Student: The target is a DUF2384 domain-containing protein from Sphingomonas: MDTVIETKPQSRTRRFRANDAKRMEPNAMRRQAALAQSAWHHLRESGAAVTFINTHNVALGARPIDIAVASDEGLLRVLTELKTVATVQP

The starting antibody Fv, numbered sequentially along each chain, is: VH: QVQLQQSGAEVKKPGESLKISCEASGYTYTDDVIGWVRQMPGKGLEWMGIILVDFGVTRYSPPFQGQVTITADRSITTAYLEWSSLKASDTAMYYCAREPDERGAGVFDPWGQGTLVTVSS VL: DIQMTQSPDSLAVSLGERATINCESSQTVLHTRIGKNALAWYQQKPGQPPKLLISWASTRASGVPDRFSGSGSGTSFTLTISSLQAEDVAVYYCQQYYYSSVTFGQGTRLEIK

Folding the sequences together gives this model.
């Protein structure tokens, strides 16, 4: 009588706690700067840029800032949405 | 006015490496996106991928992922397209093109003059 | 992946007559929040790079003559040249750019009859 043992994948995640001092990695800092620069360039008003960056965007599924700092692909997705919206709004 | 100047035509043998260039002039300090487009002899346009020049961020069309490398040198506003090992099927005209600020992401204007790459034994 | 199919593959039109080129997308390219279709048209004359004619389905690029117009809805789009000129001999491509996706149609060759 043989027993087949199924190995569970090891949990990969370690959660960050509130109040942990967390240094933004250099690439995340660069991505944040890129988003800020692009938003001000395309929207031409600081209030509009700040609003876009920090407001949940339905098309993107989260706040632009959170998506952009997470990855290079995320930054490109956010910049694409920004340029499209800015181009067609009066 | 923005212009895109590409490097000259290349004649190569299979297995050789190649890096062609696309230099933007007249406009340098934005989040410019440069795209690369292949046109095989007698065929249509195929989008290969894009690069955000100032930050080196790329996206490839799936058929080209892992087949070519798109890079940039932001200090001279130049994008590059590179093969580590050319095949005869890489024979084509290669265009670079820029996403303009006012037309939305994924639209291209202007285009470079093209770089003809011929790969044959 | 959004497929773009043009028709016809080629056509010949007399000078001064109307030319019509069709483009069909395999799915919607309507950006619903903006209310516009993410569709562009390009002209490629012999020996030259492509040139942007139209964006957002119907907006002419700067310097493009009024005889070029774009229209369409749903998945069906049309480029119209209202009075063909000799310099309009080219291959015409449609292109979708729906949410950062990029695909070109196969091209339509336009000749003078």
């Amino acid at each position: 009588m043989d027993t087949v043992i199924e190995t569970k994948p090891q949990s990969r995640t370690r959660r960050f706690r509130a109040n942990d001092a967390k240094r933004m990695e250099p690439n995340a800092m660069r991505r944040q700067a890129a988003l800020a620069q692009s938003a001000w360039h395309h929207l031409r008003e600081s209030g509009a840029a700040v609003t876009f960056i920090n407001t949940h965007n339905v098309a993107l599924g989260a706040r632009p800032i959170d998506i952009a700092v997470a990855s290079d692909e995320g930054l490109l997705r956010v910049l694409t949405e920004l340029k499209t919206v800015a181009t067609v709004q009066p | 006015q923005v212009q895109l100047q590409q490097s000259g035509a290349e004649v190569k043998k299979p297995g050789e490496s190649l890096k062609i260039s696309c230099e933007a002039s007249g406009y340098t300090y934005t989040d410019d996106v440069i795209g690369w487009v292949r046109q095989m002899p007698g065929k249509g346009l195929e989008w290969m991928g894009i690069i955000l020049v100032d930050f080196g961020v790329t996206r490839y069309s799936p058929p080209f992922q892992g087949q070519v490398t798109i890079t940039a040198d932001r200090s001279i506003t130049t994008a590059y397209l590179e093969w580590s090992s050319l095949k005869a099927s890489d024979t084509a005209m290669y265009y670079c093109a820029r996403e303009p600020d006012e037309r939305g992401a994924g639209v291209f204007d202007p285009w470079g003059q093209g770089t003809l790459v011929t790969v044959s034994s | 992946d959004i497929q773009m199919t043009q028709s016809p593959d080629s056509l010949a039109v007399s000078l001064g007559e109307r030319a019509t080129i069709n483009c069909e997308s395999s799915q919607t390219v309507l950006h619903t929040r903006i209310g516009k279709n993410a569709l562009a048209w390009y002209q490629q004359k012999p020996g030259q790079p492509p040139k942007l004619l139209i964006s957002w389905a119907s907006t002419r690029a700067s310097g493009v003559p009024d005889r070029f117009s774009g229209s369409g809805s749903g998945t069906s789009f049309t480029l119209t040249i209202s009075s063909l000129q000799a310099e309009d001999v080219a291959v015409y491509y449609c292109q979708q750019y729906y949410y950062s996706s990029v695909t070109f149609g196969q091209g339509t060759r336009l000749e003078i009859k």

Tutor: All structures and outcomes here are computed predictions about the interface, not measurements.

Student: The first candidate has heavy-chain F55G and A105H. Phe55 rests on target Ala34, and Ala105 on target Thr80. Is it likely to be stickier?

Tutor: No, likely less sticky. No reliable binding arrangement emerges. Glycine removes a hydrophobic ring and histidine may crowd Thr80, so either could be responsible.

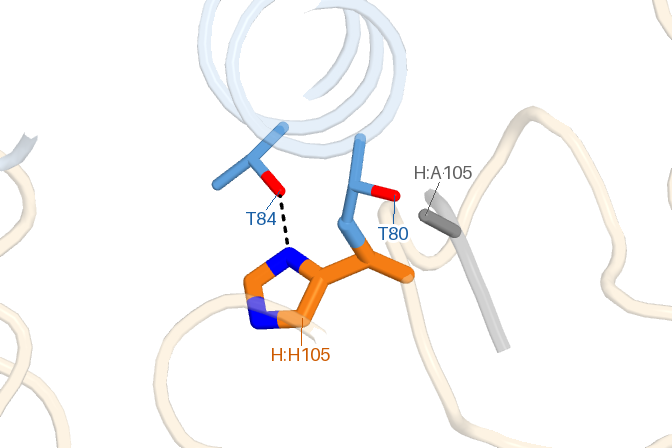
Heavy-chain A105H, with the old side chain gray, the new one orange, and target Thr80 and Thr84 blue. Here and below, any dashes link polar atoms that lie close in one sampled model; the discussion ignores those that don't recur across predictions.

Student: Heavy-chain Tyr27 has no steady contact, while Leu52 touches target Leu79. Do Y27L and L52R weaken or strengthen the modelled grip?

Tutor: They are predicted to weaken it, and the antibody again cannot be placed confidently. Arginine's charge may be unwelcome against a leucine.

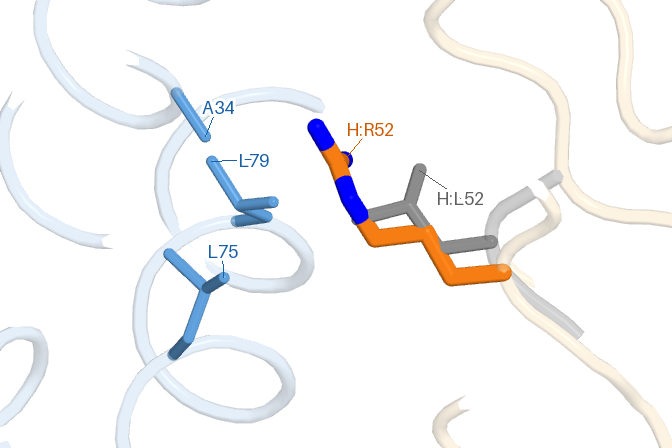
Heavy-chain L52R with target Ala34, Leu75 and Leu79.

Student: Light-chain Arg33 forms a salt bridge with target Glu81. Would the R33S variant be expected to bind less well?

Tutor: No, it is predicted to bind better and becomes the current lead. Ser33 and light-chain His31 both hydrogen-bond to Glu81, and heavy-chain Asp31 gains contact with target Lys83. A shorter side chain may let the loops settle closer.

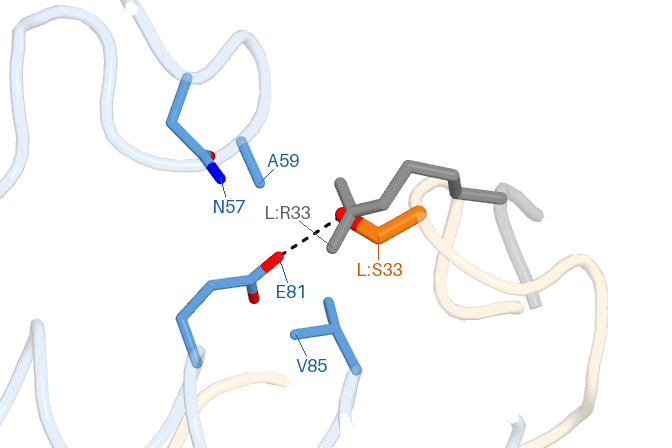
Light-chain R33S with target Glu81 and Val85.

Student: Light-chain Tyr99 lies against target Ala59. Does Y99R strengthen computed binding?

Tutor: No, predicted binding stays about the same, so tyrosine stays. Arginine finds no lasting partner, suggesting that the Ala59 contact contributes little.

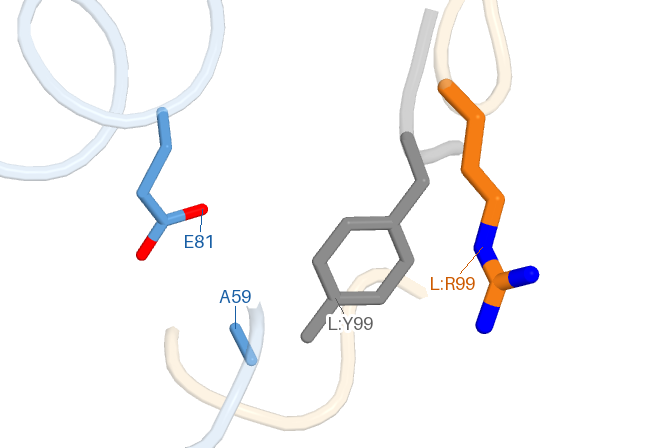
Light-chain Y99R with target Ala59 and Glu81.

Student: What are heavy-chain Y29F and F55Y plus light-chain S100A likely to do? The old residues touch target His41, Ala34 and Thr80, respectively.

Tutor: Likely diminish binding. Tyr55 keeps Ala34, but Phe29 leaves His41, and Ala100 touches Thr80 without serine's hydrogen bond. Heavy-chain Asp101 also loses its bond to His41. The lost polar contacts may explain it.

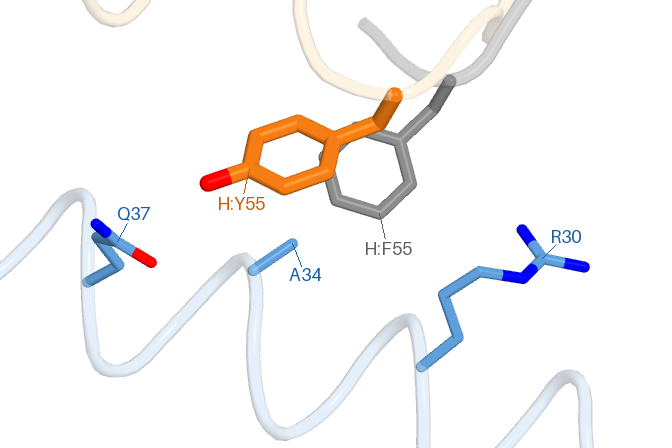
Heavy-chain F55Y with target Arg30, Ala34 and Gln37.

Student: Heavy-chain Asp31 hydrogen-bonds to target Ser38, His42 and Lys83, and light-chain Lys36 touches target Val88. Are D31Y and K36R likely to make the antibody stickier?

Tutor: Yes, likely much stickier, making this the current lead. Tyr31 covers target Ala34 and hydrogen-bonds to Gln37, while Arg36 keeps Val88. Heavy-chain Asp54 gains a salt bridge to target Arg30. Broader contact there may help, though neither mutation is tested alone.

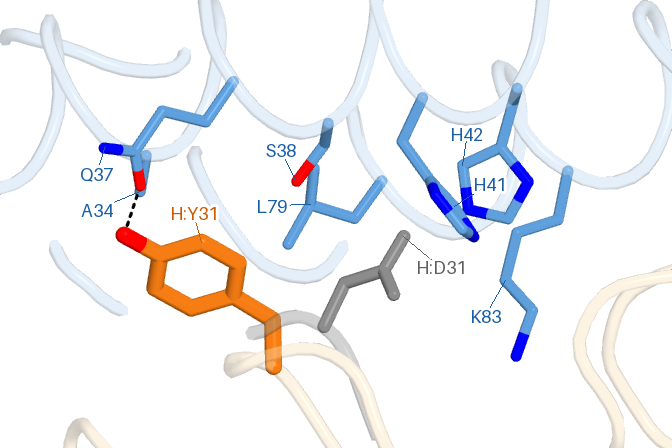
Heavy-chain D31Y with target Ala34, Gln37, Ser38 and His42.

Student: Next come heavy-chain Y31L, F55V and G104N. Tyr31 holds target Ala34 and Gln37; Phe55 nestles among target Arg30, Arg31, Ala34, Asp72 and Leu75; Gly104 only grazes the surface. Is this predicted to bind less well than the current lead?

Tutor: Yes, far less well in the prediction. Leu31 still packs but cannot hydrogen-bond to Gln37, Val55 hardly reaches the target, and Asn104 finds no partner. Valine is probably too small to replace the ring.

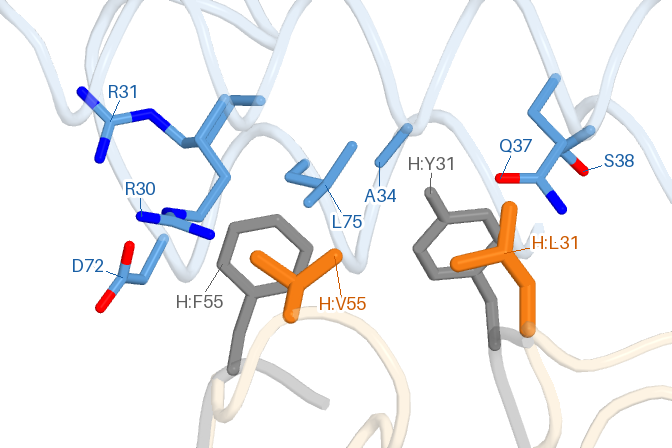
Heavy-chain Y31L and F55V with target Arg30, Ala34, Gln37 and Leu75.

Student: Do heavy-chain Y27Q, D54A, F55I and D101Y strengthen predicted binding? Tyr27 brushes target His41, Asp54 pairs with target Arg30, Phe55 fills that same niche, and Asp101 bonds to target His41 and His42.

Tutor: No, modelled binding gets much weaker. Gln27 and Ala54 have no steady contact, while Ile55 and Tyr101 only skim the target. Losing polar anchors and ring packing together probably adds up.

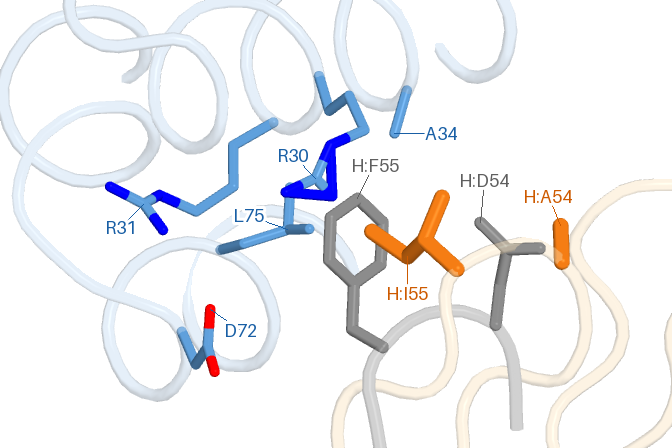
Heavy-chain F55I and D54A with target Arg30, Ala34 and Leu75.

Student: Heavy-chain Leu52 sits against target Leu75 and Leu79. What is L52Y alone likely to do?

Tutor: Likely diminish binding. Tyrosine keeps Leu79 and trades Leu75 for target Leu76, while heavy-chain Tyr29, Tyr31 and Ile50 each lose a contact. In this setting, the larger ring may displace its neighbours.

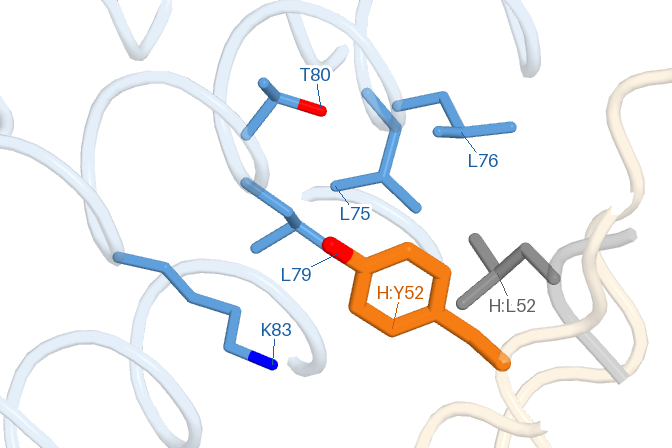
Heavy-chain L52Y with target Leu75, Leu76 and Leu79.

Student: Are heavy-chain Y31D and D54S with light-chain R36L and S100R likely to make it stickier? Tyr31 contacts target Ala34 and Gln37, Asp54 target Arg30, and Arg36 target Val88. Ser100 now has no steady partner.

Tutor: Yes, likely stickier, and all four enter the current lead. Asp31 bonds to target His42, Ser54 keeps only the backbone bond to Arg30, and Leu36 makes glancing contact. Arg100 lies along target Leu76 and Thr80, hydrogen-bonding to the latter. That reach may outweigh the losses and the nearby positive charge of target Lys83, but its contribution is not isolated.

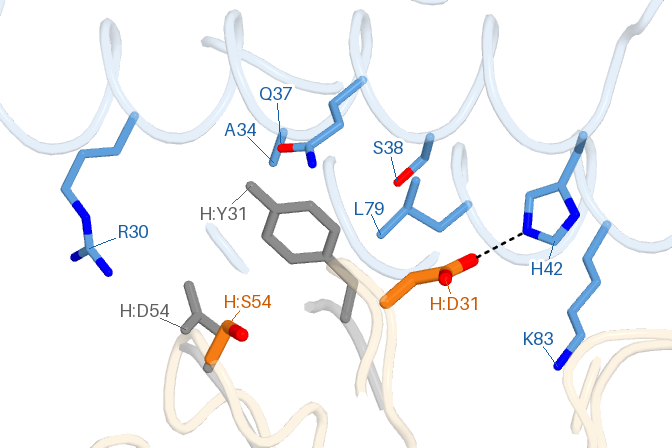
Heavy-chain Y31D and D54S with target Arg30, Gln37 and His42.

Student: Heavy-chain Glu99 pairs with target Lys83, heavy-chain Asp101 bonds to target His41, and light-chain Ile34 touches target Thr84 and Val88. Do E99A, D101T and I34L weaken or strengthen the modelled grip?

Tutor: They greatly weaken the predicted grip, leaving no trustworthy arrangement to inspect. Removing two acidic anchors is a plausible cause.

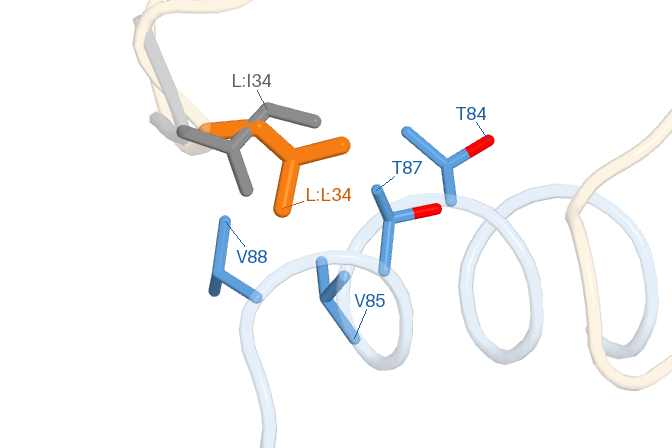
Light-chain I34L, laid onto the earlier design's pose, with target Thr84 and Val88.

Student: Would a candidate with light-chain H31D, L36V and Y99E be predicted to bind less well? His31 rests on target Thr84, Leu36 grazes target Thr87 and Val88, and Tyr99 brushes target Ala59, Thr80 and Glu81.

Tutor: Yes, much weaker binding is expected. Asp31 scarcely reaches Thr84, and the other two lose touch. Besides the lost packing, the new acids may be repelled by Glu81.

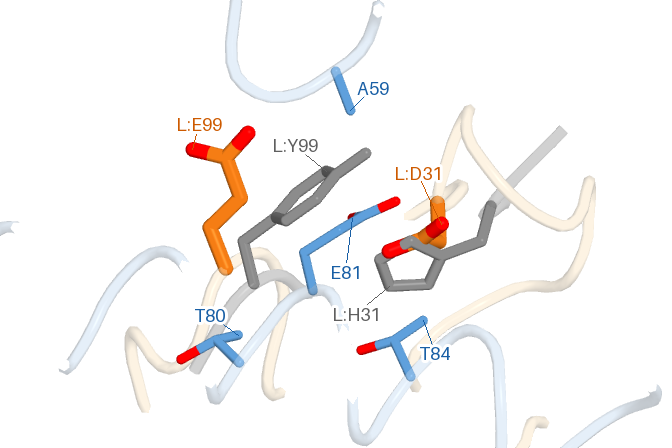
Light-chain H31D and Y99E with target Ala59, Thr80, Glu81 and Thr84.

Student: Does heavy-chain G104S with light-chain H31Y and R100D strengthen predicted binding? Gly104 skims target Lys83 and Thr87, His31 touches target Thr84, and Arg100 holds target Leu76 and Thr80.

Tutor: No, computed binding gets far weaker, and the antibody shifts. Ser104 has no stable contact and Tyr31 keeps Thr84. Asp100 loses arginine's contacts and sits near target Glu73, which probably repels it.

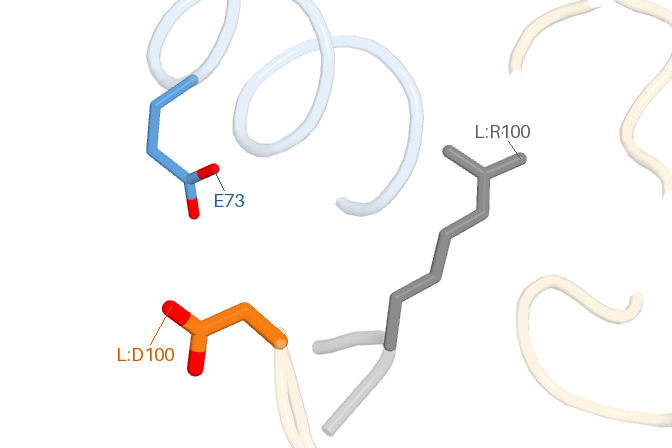
Light-chain R100D near target Glu73, with the old binder laid onto the new pose.

Student: Heavy-chain Arg59 forms a salt bridge with target Glu73 and touches Leu76. What is R59F likely to do?

Tutor: Likely diminish binding sharply. Phenylalanine keeps Leu76 but cannot pair with Glu73, and heavy-chain Leu52 loses its packing. As a lone mutation, it suggests that the charge matters here.

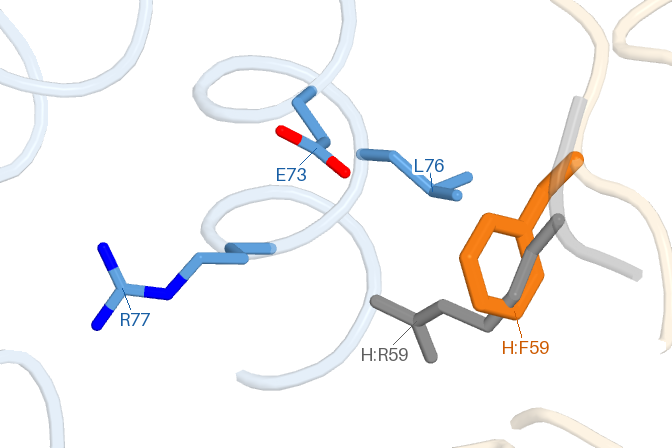
Heavy-chain R59F with target Glu73, Leu76 and Arg77.

Student: Are heavy-chain F55K and E102Q plus light-chain I34S likely to make it stickier? Phe55 occupies its niche around target Ala34, Glu102 grazes target Arg44, and Ile34 covers target Thr84 and Val88.

Tutor: No, likely far less sticky. The antibody sits differently, with Lys55 near target Thr80, Gln102 near target Leu76, and Ser34 bonding to target His41. Losing two hydrophobic contacts probably undoes the original fit.

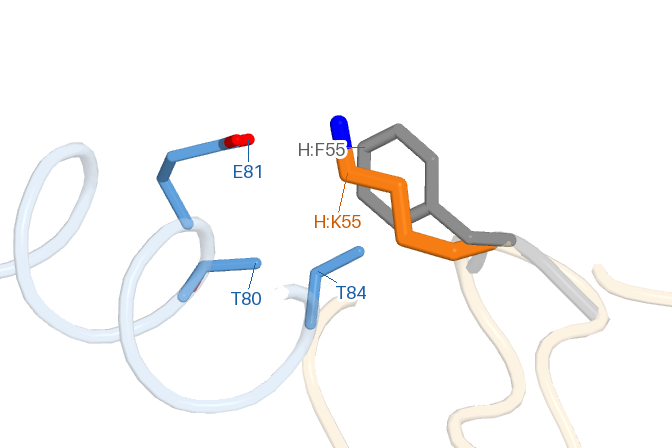
Heavy-chain F55K with target Thr80, Glu81 and Thr84, the old binder laid onto the new pose.

Student: Do heavy-chain L52Y, E102D and R103K weaken or strengthen the modelled grip? Leu52 touches target Leu75 and Leu79, Glu102 brushes target Arg44, and Arg103 has no steady partner.

Tutor: They strengthen the predicted grip, and this becomes the current lead. Tyr52 meets target Leu76 and Leu79, Asp102 is free, and Lys103 grazes target Thr87. Heavy-chain Phe55 gains Leu79, and the heavy-chain Gly104 backbone bonds to Thr87. Since L52Y alone hurts an earlier lead while touching the same leucines, the accompanying or intervening mutations probably matter. The contacts do not settle which.

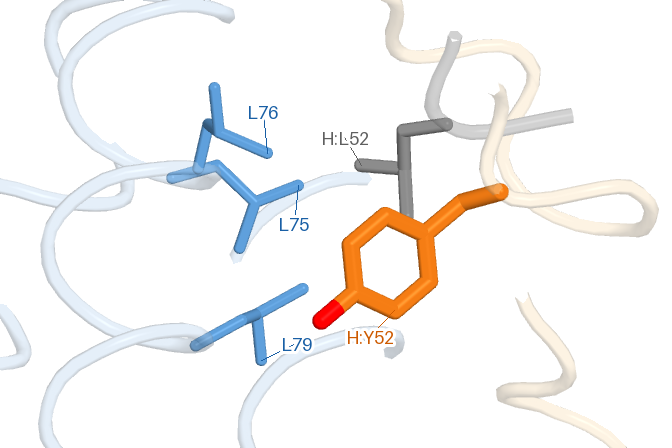
Heavy-chain L52Y with target Leu75, Leu76 and Leu79.

Student: Which candidate is best overall?

Tutor: That last one, predicted to bind far better than the start, with a confidently modelled interface. It carries heavy-chain L52Y, D54S, E102D and R103K, and light-chain R33S, K36L and S100R.

Its sequence is: VH: QVQLQQSGAEVKKPGESLKISCEASGYTYTDDVIGWVRQMPGKGLEWMGIIYVSFGVTRYSPPFQGQVTITADRSITTAYLEWSSLKASDTAMYYCAREPDDKGAGVFDPWGQGTLVTVSS VL: DIQMTQSPDSLAVSLGERATINCESSQTVLHTSIGLNALAWYQQKPGQPPKLLISWASTRASGVPDRFSGSGSGTSFTLTISSLQAEDVAVYYCQQYYYRSVTFGQGTRLEIK

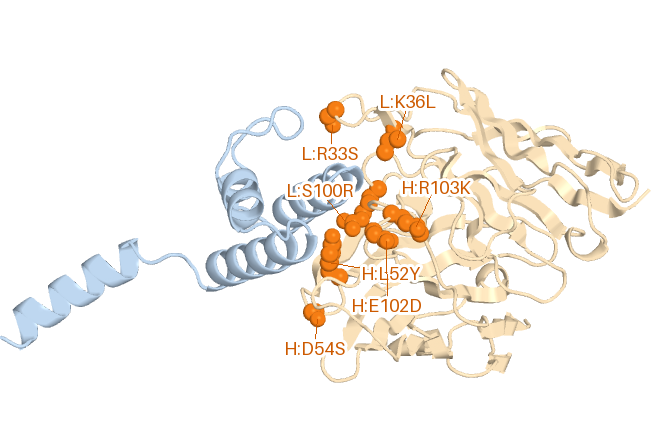
The final complex, with the target pale blue, the binder pale orange, and side chains that differ from the start as orange spheres.

Student: What does this target want from a binder?

Tutor: The predictions favor hydrophobic packing flanked by matched polar partners. Heavy-chain Tyr52, Phe55 and Val57 cover target Ala34, Leu76 and Leu79, while light-chain His31 and Ile34 cover the patch around target Thr84 and Val88.

On the heavy chain, they favor positive Arg59 opposite target Glu73, acidic Glu99 opposite target Lys83, and hydrogen-bonding Asp101 at target His41. Heavy-chain position 31 accommodates aspartate or tyrosine, each with its own hydrogen bonds. On the light chain, they favor a small serine at 33 and a long arginine at 100 that reaches target Thr80.

They disfavor losing those heavy-chain salt bridges, placing acids near target Glu73 or Glu81, and putting charges into the hydrophobic patch. Every candidate replacing heavy-chain Phe55 fares worse, though always alongside other mutations, so keeping that phenylalanine is the cautious choice.